# Designing a minibinder against a Pseudomonas response regulator

This site posed a problem of mixed chemistry: aromatic and leucine side chains, which favor burial, lay among charged groups, which are costly to bury without a partner. The target was a Pseudomonas response regulator containing CheY-like receiver, AAA-type ATPase and DNA-binding domains, and the sequence used may cover only one domain.

Target sequence: MVEHSQPPHVLVVEDEILLNTVLCEAFREEGFKVSGVNDANEALQLLKACSGKVDLLVTDVRMPGELDGLELGWFVAELWPAVPVLTVSGYTGDARRRPVGPFLAKPFAIESLMFNANRLMARGTDWRE

Starting binder, 63 residues: SKERIIRKVAKEKGISLEDARKLFRVAEIQVRQVAGGMSKEEVDRKIAQKFRKLVDIHIRASQ

Predicted structure:
């Protein structure tokens, strides 16, 4: 009997409130536990508080503060290598700057969001391939 | 000597050597992605600068 099974936990990092809400609700409708935060510092605080026990990080690229979503992704991948990172953006800026994992361009279908998210969470430590 | 910088900052800021090495690697990755045309000296300087910034961010996130 599995008495402690819990839904996967998705951390959504998006500074625009309406988009943050849309992303969080999309994941909740699929049965995930979801935490929504508005910048990289809040994301890092949450990850440290739970010792990286998050099943997926979803981050937008452009957000205010000291780290953008590309930088946050690399930071998380080094500190908590088991946490897969999905990067979402309508604009990447300098084309030489690569996301640490898969990139999903806006606008995107919810099906594409869920396909990439589920694929990443299923790959374990090889998610960056 | 990147190891010298890593050890110095780790001691100075009170973080583990393991975390300092990870953050230095992040700084290296980010700087080298956009380093086309830079001298070795310029790259090294930018890596050290980014590394110190990442360490400060890391420390603040623990508060």
């Amino acid at each position: 009997m599995v008495e402690h099974s819990q839904p996967p936990h998705v951390l959504v990092v998006e500074d625009e409130i309406l988009l943050n809400t849309v992303l969080c609700e999309a994941f909740r409708e699929e049965g995930f536990k979801v935490s929504g935060v508005n910048d990289a510092n809040e994301a890092l605080q949450l990850l440290k508080a739970c010792s990286g026990k998050v099943d997926l990080l979803v981050t937008d690229v452009r957000m205010p503060g000291e780290l953008d979503g590309l930088e946050l992704g690399w930071f998380v991948a080094e500190l908590w290598p088991a946490v897969p990172v999905l990067t979402v953006s309508g604009y990447t800026g300098d084309a030489r700057r690569r996301p640490v994992g898969p990139f999903l361009a806006k606008p995107f279908a919810i099906e594409s969001l869920m396909f990439n998210a589920n694929r990443l969470m299923a790959r374990g430590t090889d998610w960056r391939e | 000597s990147k190891e010298r910088i890593i050890r110095k900052v780790a001691k100075e800021k009170g973080i583990s050597l393991e975390d300092a090495r990870k953050l230095f690697r992040v700084a290296e990755i980010q700087v080298r992605q956009v380093a086309g045309g830079m001298s070795k000296e310029e790259v090294d300087r930018k890596i050290a600068q980014k590394f110190r910034k990442l360490v400060d961010i890391h420390i603040r996130a623990s508060q």

Every structure and outcome here came from prediction, with nothing measured in a laboratory. Each candidate was made by editing the best binder so far, called the baseline, and was compared with it.

## 1. R25H+I29Y+I57T

R25H+I29Y+I57T greatly reduced predicted target engagement. In the binder's second helix, Arg25 had formed a salt bridge with target Glu78, and Ile29 had rested on target Trp74. In its third helix, Ile57 had lain against target Glu66 and Leu67. The candidate could not be placed reliably, so no single edit could be blamed.

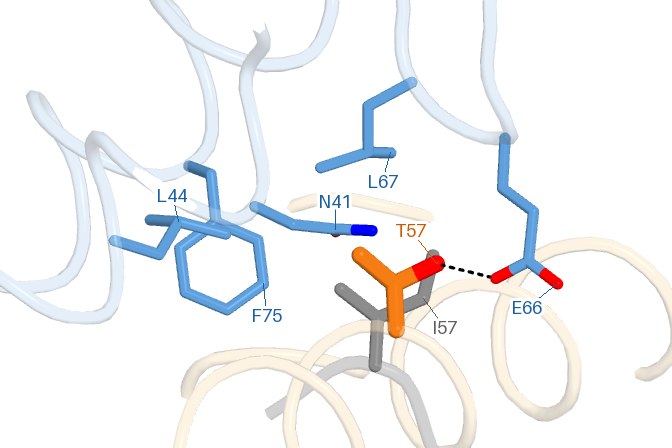
I57T near target Leu44, Glu66, Leu67 and Phe75, with the old side chain gray, the new one orange and target residues blue. Only one of the repeated predictions is pictured each time, with dashes for its possible hydrogen bonds; the text counts only contacts that most of the models share.

## 2. V34N

V34N was expected to come out behind the baseline. Binder Val34 had leaned on target Arg96 and hydrogen bonded to it through the backbone, whereas asparagine only grazed target Asp94 and Arg97. A polar amide probably suited the hydrocarbon part of an arginine less well than valine did.

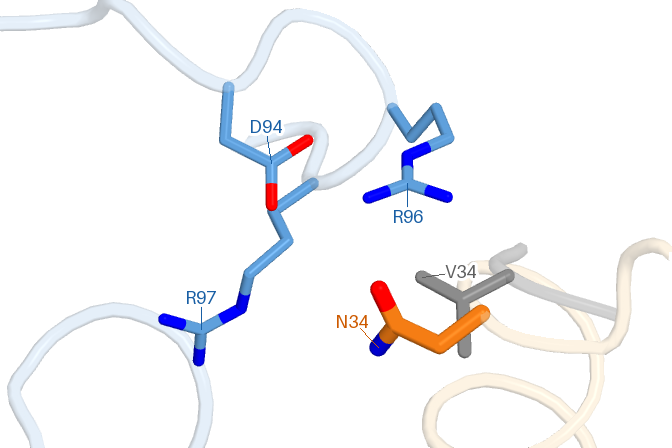
V34N beside target Asp94, Arg96 and Arg97.

## 3. G36N

The model suggested that G36N enhanced recognition, and this candidate became the baseline. Either residue in this binder loop only brushed target Arg96, so any benefit was probably indirect. Binder Val34 gained contact with target Arg97 and binder Ala61 with target Gln45, while binder His58 left target Phe75.

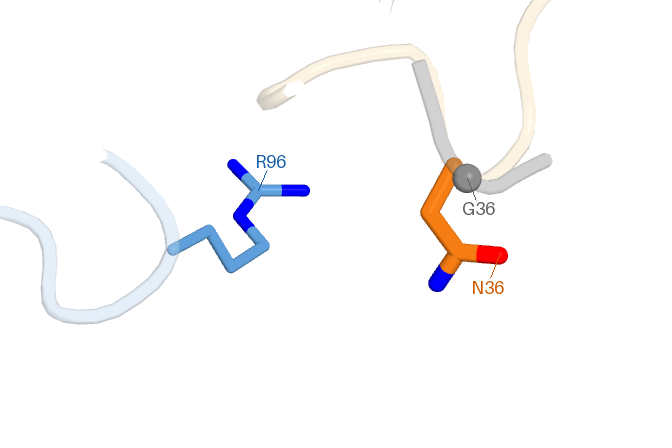
G36N beside target Arg96.

## 4. I57L

After I57L, modelled binding moved sharply downward. Leucine met target Glu66 and Leu67 just as isoleucine had, although binder Gln33 lost its hydrogen bond to the backbone of target Arg98. The local contacts did not explain so large a drop; isoleucine's branching near the backbone may have mattered to the fit.

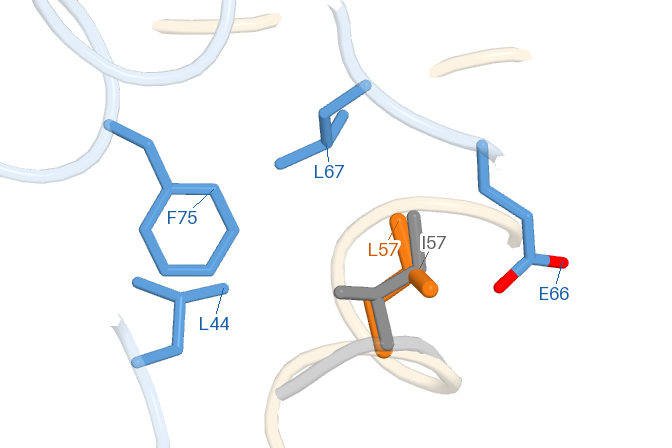
I57L among target Leu44, Glu66, Leu67 and Phe75.

## 5. A61L+S62W

A61L+S62W lowered predicted engagement. At the binder's tip, Leu61 kept alanine's contacts with target Leu44 and Gln45 and made a backbone hydrogen bond to target Lys48. Binder Trp62 lay against target Lys48 and Trp80, but gave up serine's hydrogen bond to the lysine. Binder His58 lost its hydrogen bonds there too, suggesting that added bulk had disturbed a polar network.

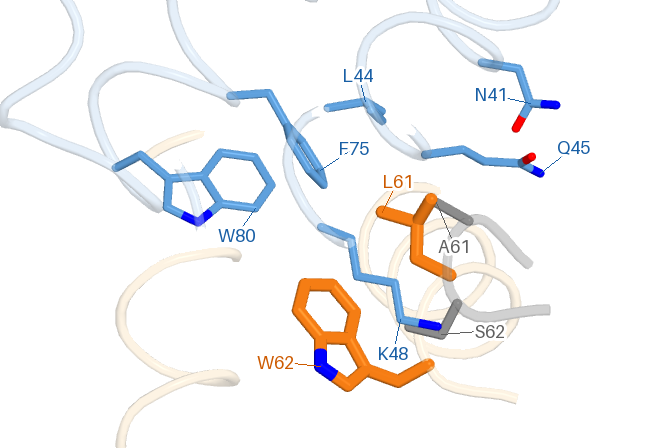
A61L+S62W near target Leu44, Gln45, Lys48 and Trp80.

## 6. K22G+I57F

K22G+I57F was forecast to finish far behind the baseline. Glycine removed binder Lys22's contact with target Leu79. Binder Phe57 reached beyond target Glu66 and Leu67 to Ala40, Asn41, Leu44 and Phe75, while binder Ala61 slipped off target Gln45 and Lys48. The ring may have displaced its neighbors, though the glycine could also have destabilized the second helix.

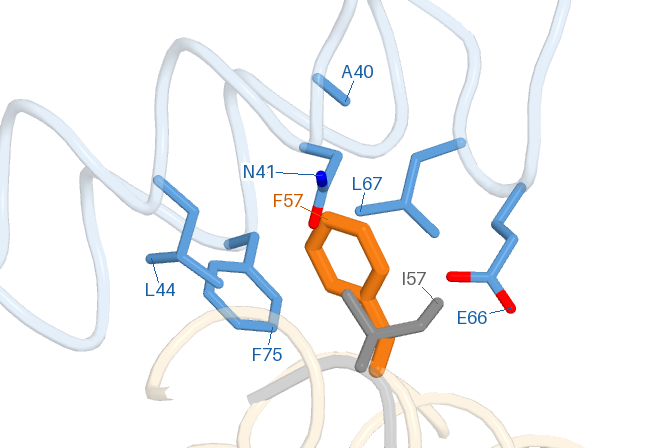
I57F among target Ala40, Asn41, Leu44, Glu66, Leu67 and Phe75.

## 7. H58F+A61K

In the model, H58F+A61K hindered recognition. Binder Phe58 added contacts with target Phe75 and Leu79 but lacked histidine's side-chain hydrogen bond to target Lys48. Binder Lys61 lost alanine's seat on target Leu44 and Lys48, only skimming Gln45. New backbone hydrogen bonds from binder Arg60 and Ser62 apparently did not compensate.

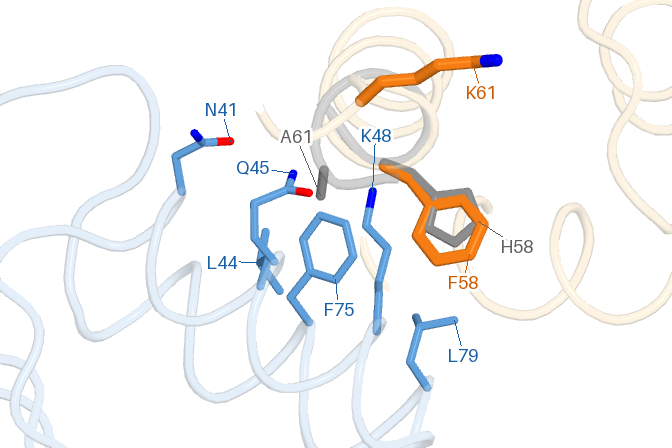
H58F+A61K near target Leu44, Gln45, Lys48, Phe75 and Leu79.

## 8. K22I+K50R

K22I+K50R sent predicted binding steeply downward, and no trustworthy complex emerged. Binder Lys22 had rested on target Leu79, and binder Lys50, in the third helix, had paired with target Glu71. Arginine keeps that charge but changes its shape and reach; the two edits' effects could not be separated.

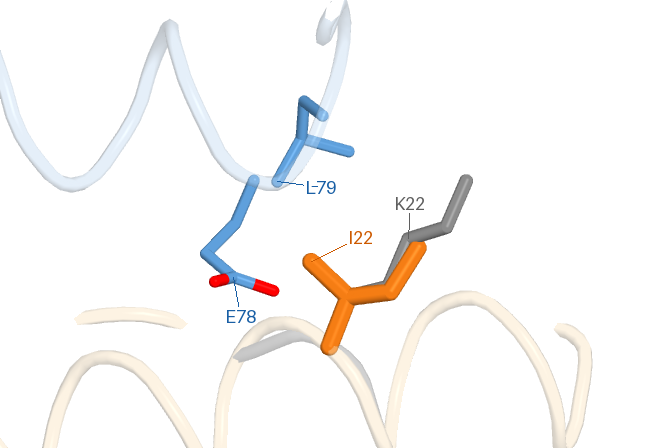
K22I near target Glu78 and Leu79, with the variant overlaid on the earlier design's pose.

## 9. Q30L+V34R+H58F

Q30L+V34R+H58F improved predicted engagement, and the edits were carried forward. Binder Leu30 traded glutamine's hydrogen bond to the backbone of target Glu71 for contact with target Trp74, while still touching the glutamate. Binder Phe58 again reached target Phe75 and Leu79. Binder Arg34 formed a salt bridge with target Asp94, but brought its charge close to target Arg96 and Arg97. Greater nonpolar burial was a plausible reason for the net gain.

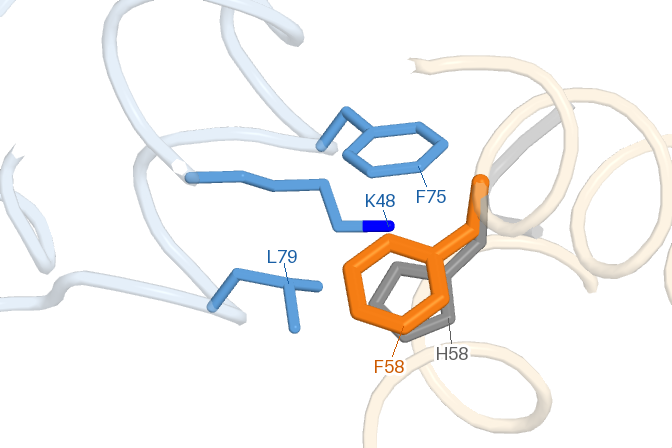
H58F beside target Lys48, Phe75 and Leu79.

## 10. R34V

R34V was expected to come out ahead, and it gave the next baseline. The restored binder valine lay against target Arg96, giving up the salt bridge to target Asp94 but removing the clash of positive charges. Repulsion had probably outweighed the ion pair, and the previous gain evidently came from Q30L, H58F or both.

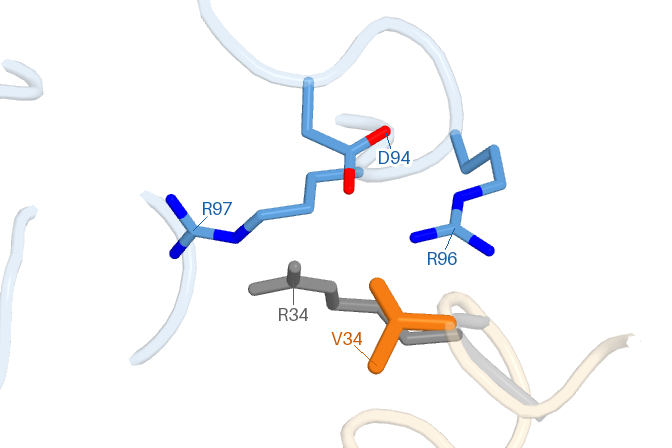
R34V beside target Asp94, Arg96 and Arg97.

## 11. I59V+A61E

The model suggested that I59V+A61E left recognition about the same, so the baseline stayed. Binder position 59 hardly reached target Lys48 with either residue. Binder Glu61 lost alanine's contact with target Leu44 and only grazed Gln45. New backbone hydrogen bonds from binder Arg60 and Ser62 to target Gln45 may have offset this.

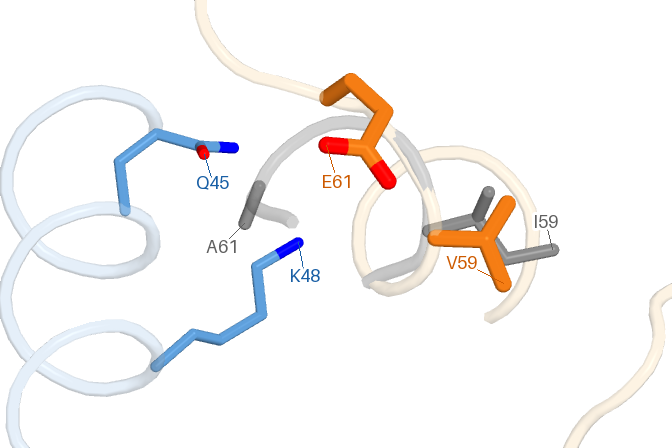
I59V+A61E near target Gln45 and Lys48, with the old binder overlaid on the new pose.

## 12. D19E

With D19E, modelled binding moved neither up nor down to any clear degree, and the edit was not kept. Binder Asp19 had only brushed target Leu79, and glutamate found no lasting partner. Little seemed to depend on this peripheral contact.

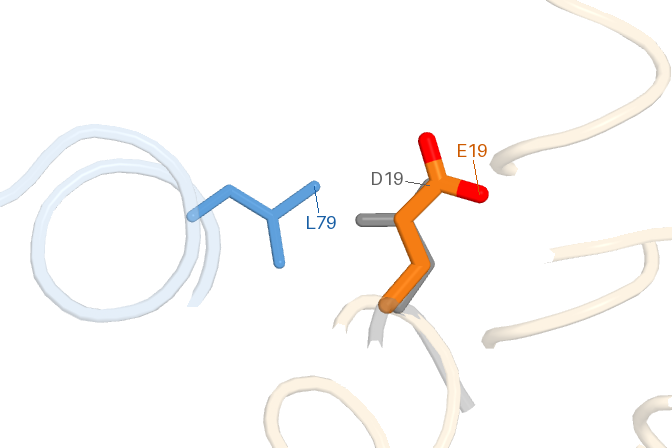
D19E near target Leu79.

## 13. V26I

V26I reduced predicted engagement. Binder Val26, in the second helix, had nestled against target Trp74, Phe75 and Glu78. Isoleucine lost the tryptophan contact, and binder Leu23 came away from target Leu79. The extra carbon probably overfilled a snug space.

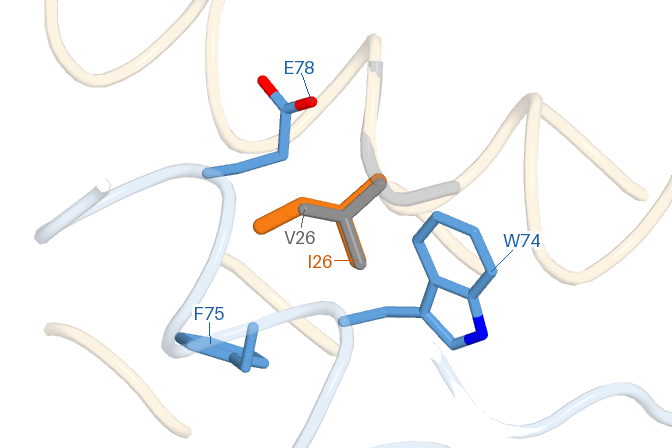
V26I against target Trp74, Phe75 and Glu78.

## 14. R25F

R25F was predicted to fall far behind the baseline, with no dependable placement on the target. Phenylalanine could not reproduce binder Arg25's salt bridge to target Glu78. Because this edit came alone, it pointed to that ion pair as a likely anchor.

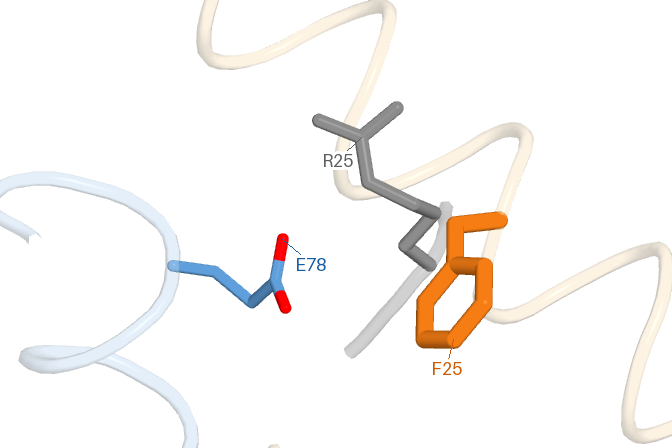
R25F near target Glu78, with the variant overlaid on the earlier design's pose.

## 15. K53H

By the model's account, K53H made little difference to recognition, and the baseline was unchanged. Both binder side chains rested against target Glu66 without a salt bridge, which may explain why lysine's charge was dispensable.

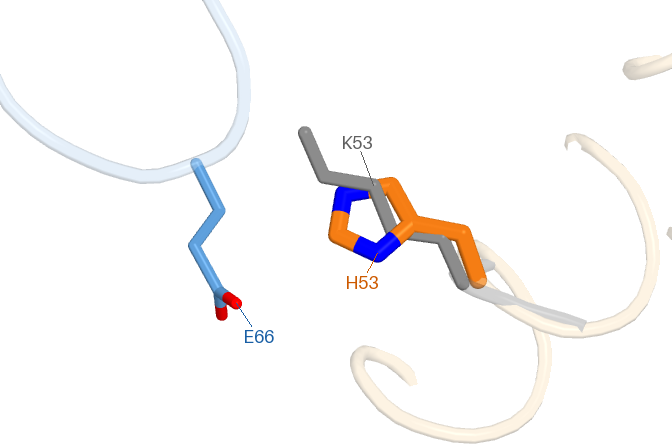
K53H beside target Glu66.

## 16. N36G+F58N

After N36G+F58N, modelled binding moved upward, and both edits entered the baseline. Binder Asn58 gave up phenylalanine's contact with target Leu79 but kept target Phe75, and hydrogen bonded to target Lys48 through its side chain instead of its backbone. Binder Gly36 remained marginal, while binder Val34 regained its backbone hydrogen bond to target Arg96. A small polar residue plausibly suited the lysine, but neither edit was isolated.

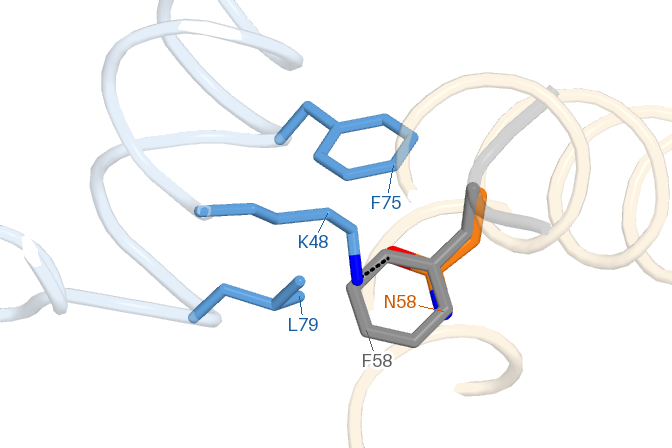
F58N beside target Lys48, Phe75 and Leu79.

## 17. V34I+L54S+A61F

V34I+L54S+A61F cut predicted engagement severely. Binder Ile34 lost valine's backbone hydrogen bond to target Arg96 and its contact with Arg97. Binder Ser54 still touched target Phe75 but offered less nonpolar surface than leucine. Binder Phe61 extended to target Asn41, while binder Asn58 left Phe75. Any of these changes could have contributed.

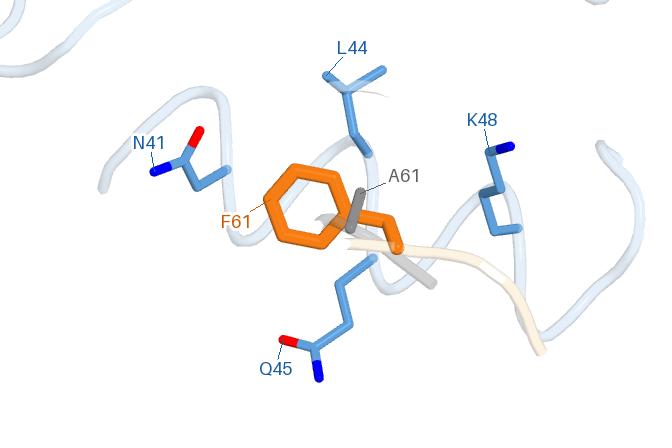
A61F among target Asn41, Leu44, Gln45 and Lys48.

## 18. R25K

R25K was expected to finish about level with the baseline and was not adopted. Binder Lys25 preserved both the contact and the salt bridge with target Glu78. Set beside the histidine and phenylalanine variants, this suggested that a positive charge on a flexible chain mattered more than arginine itself.

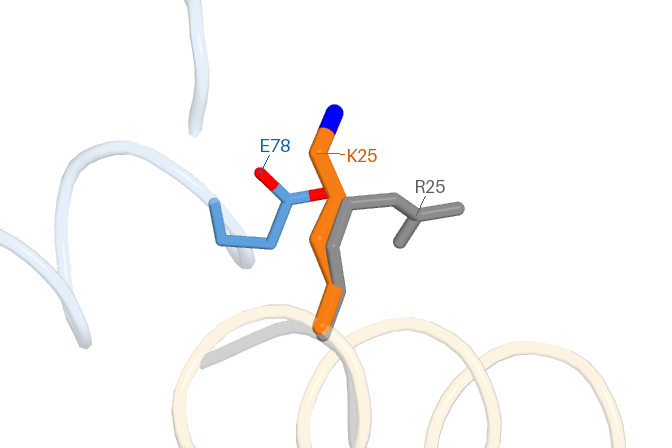
R25K beside target Glu78.

## What the target asked of a binder

Candidate 16 was the best overall, with a confidently modelled interface and far better predicted binding than the start. It differed from the starting binder only by Q30L+H58N.

Final sequence: SKERIIRKVAKEKGISLEDARKLFRVAEILVRQVAGGMSKEEVDRKIAQKFRKLVDINIRASQ

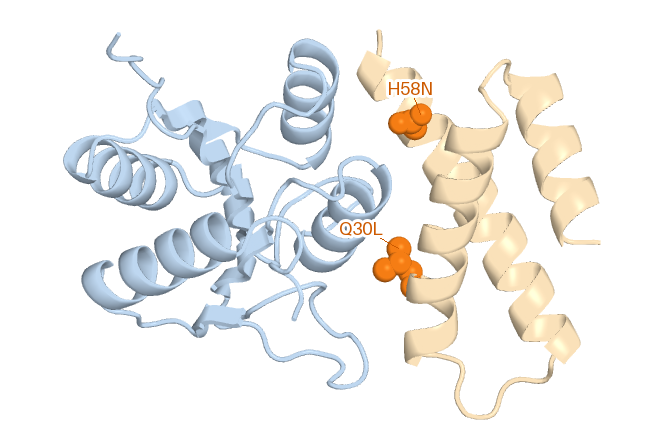
The final complex, with the target pale blue, the binder pale orange and the side chains changed by Q30L+H58N as orange spheres.

The predictions favored a closely fitted nonpolar core, with binder Leu23, Val26, Ile29, Leu30 and Leu54 covering the target's Trp74, Phe75 and Leu79 patch. Beside it, they preferred binder Ile57 on target Glu66 and Leu67, and binder Val34 on target Arg96.

Around that core, they favored complementary polar groups, most clearly arginine or lysine at binder position 25 facing target Glu78. The best design also paired binder Lys50 with target Glu71 and binder Arg60 with target Glu66, while binder Asn58 and Ser62 hydrogen bonded to target Lys48. Those roles were not tested singly.

The predictions argued against removing the charge at binder position 25, placing asparagine or arginine at 34, and making even the conservative edits V26I and I57L. Leucine, lysine and phenylalanine at binder position 61 appeared only in poorer combinations, although glutamate was tolerated alongside I59V. Overall, fit and charge pairing were favored over added bulk.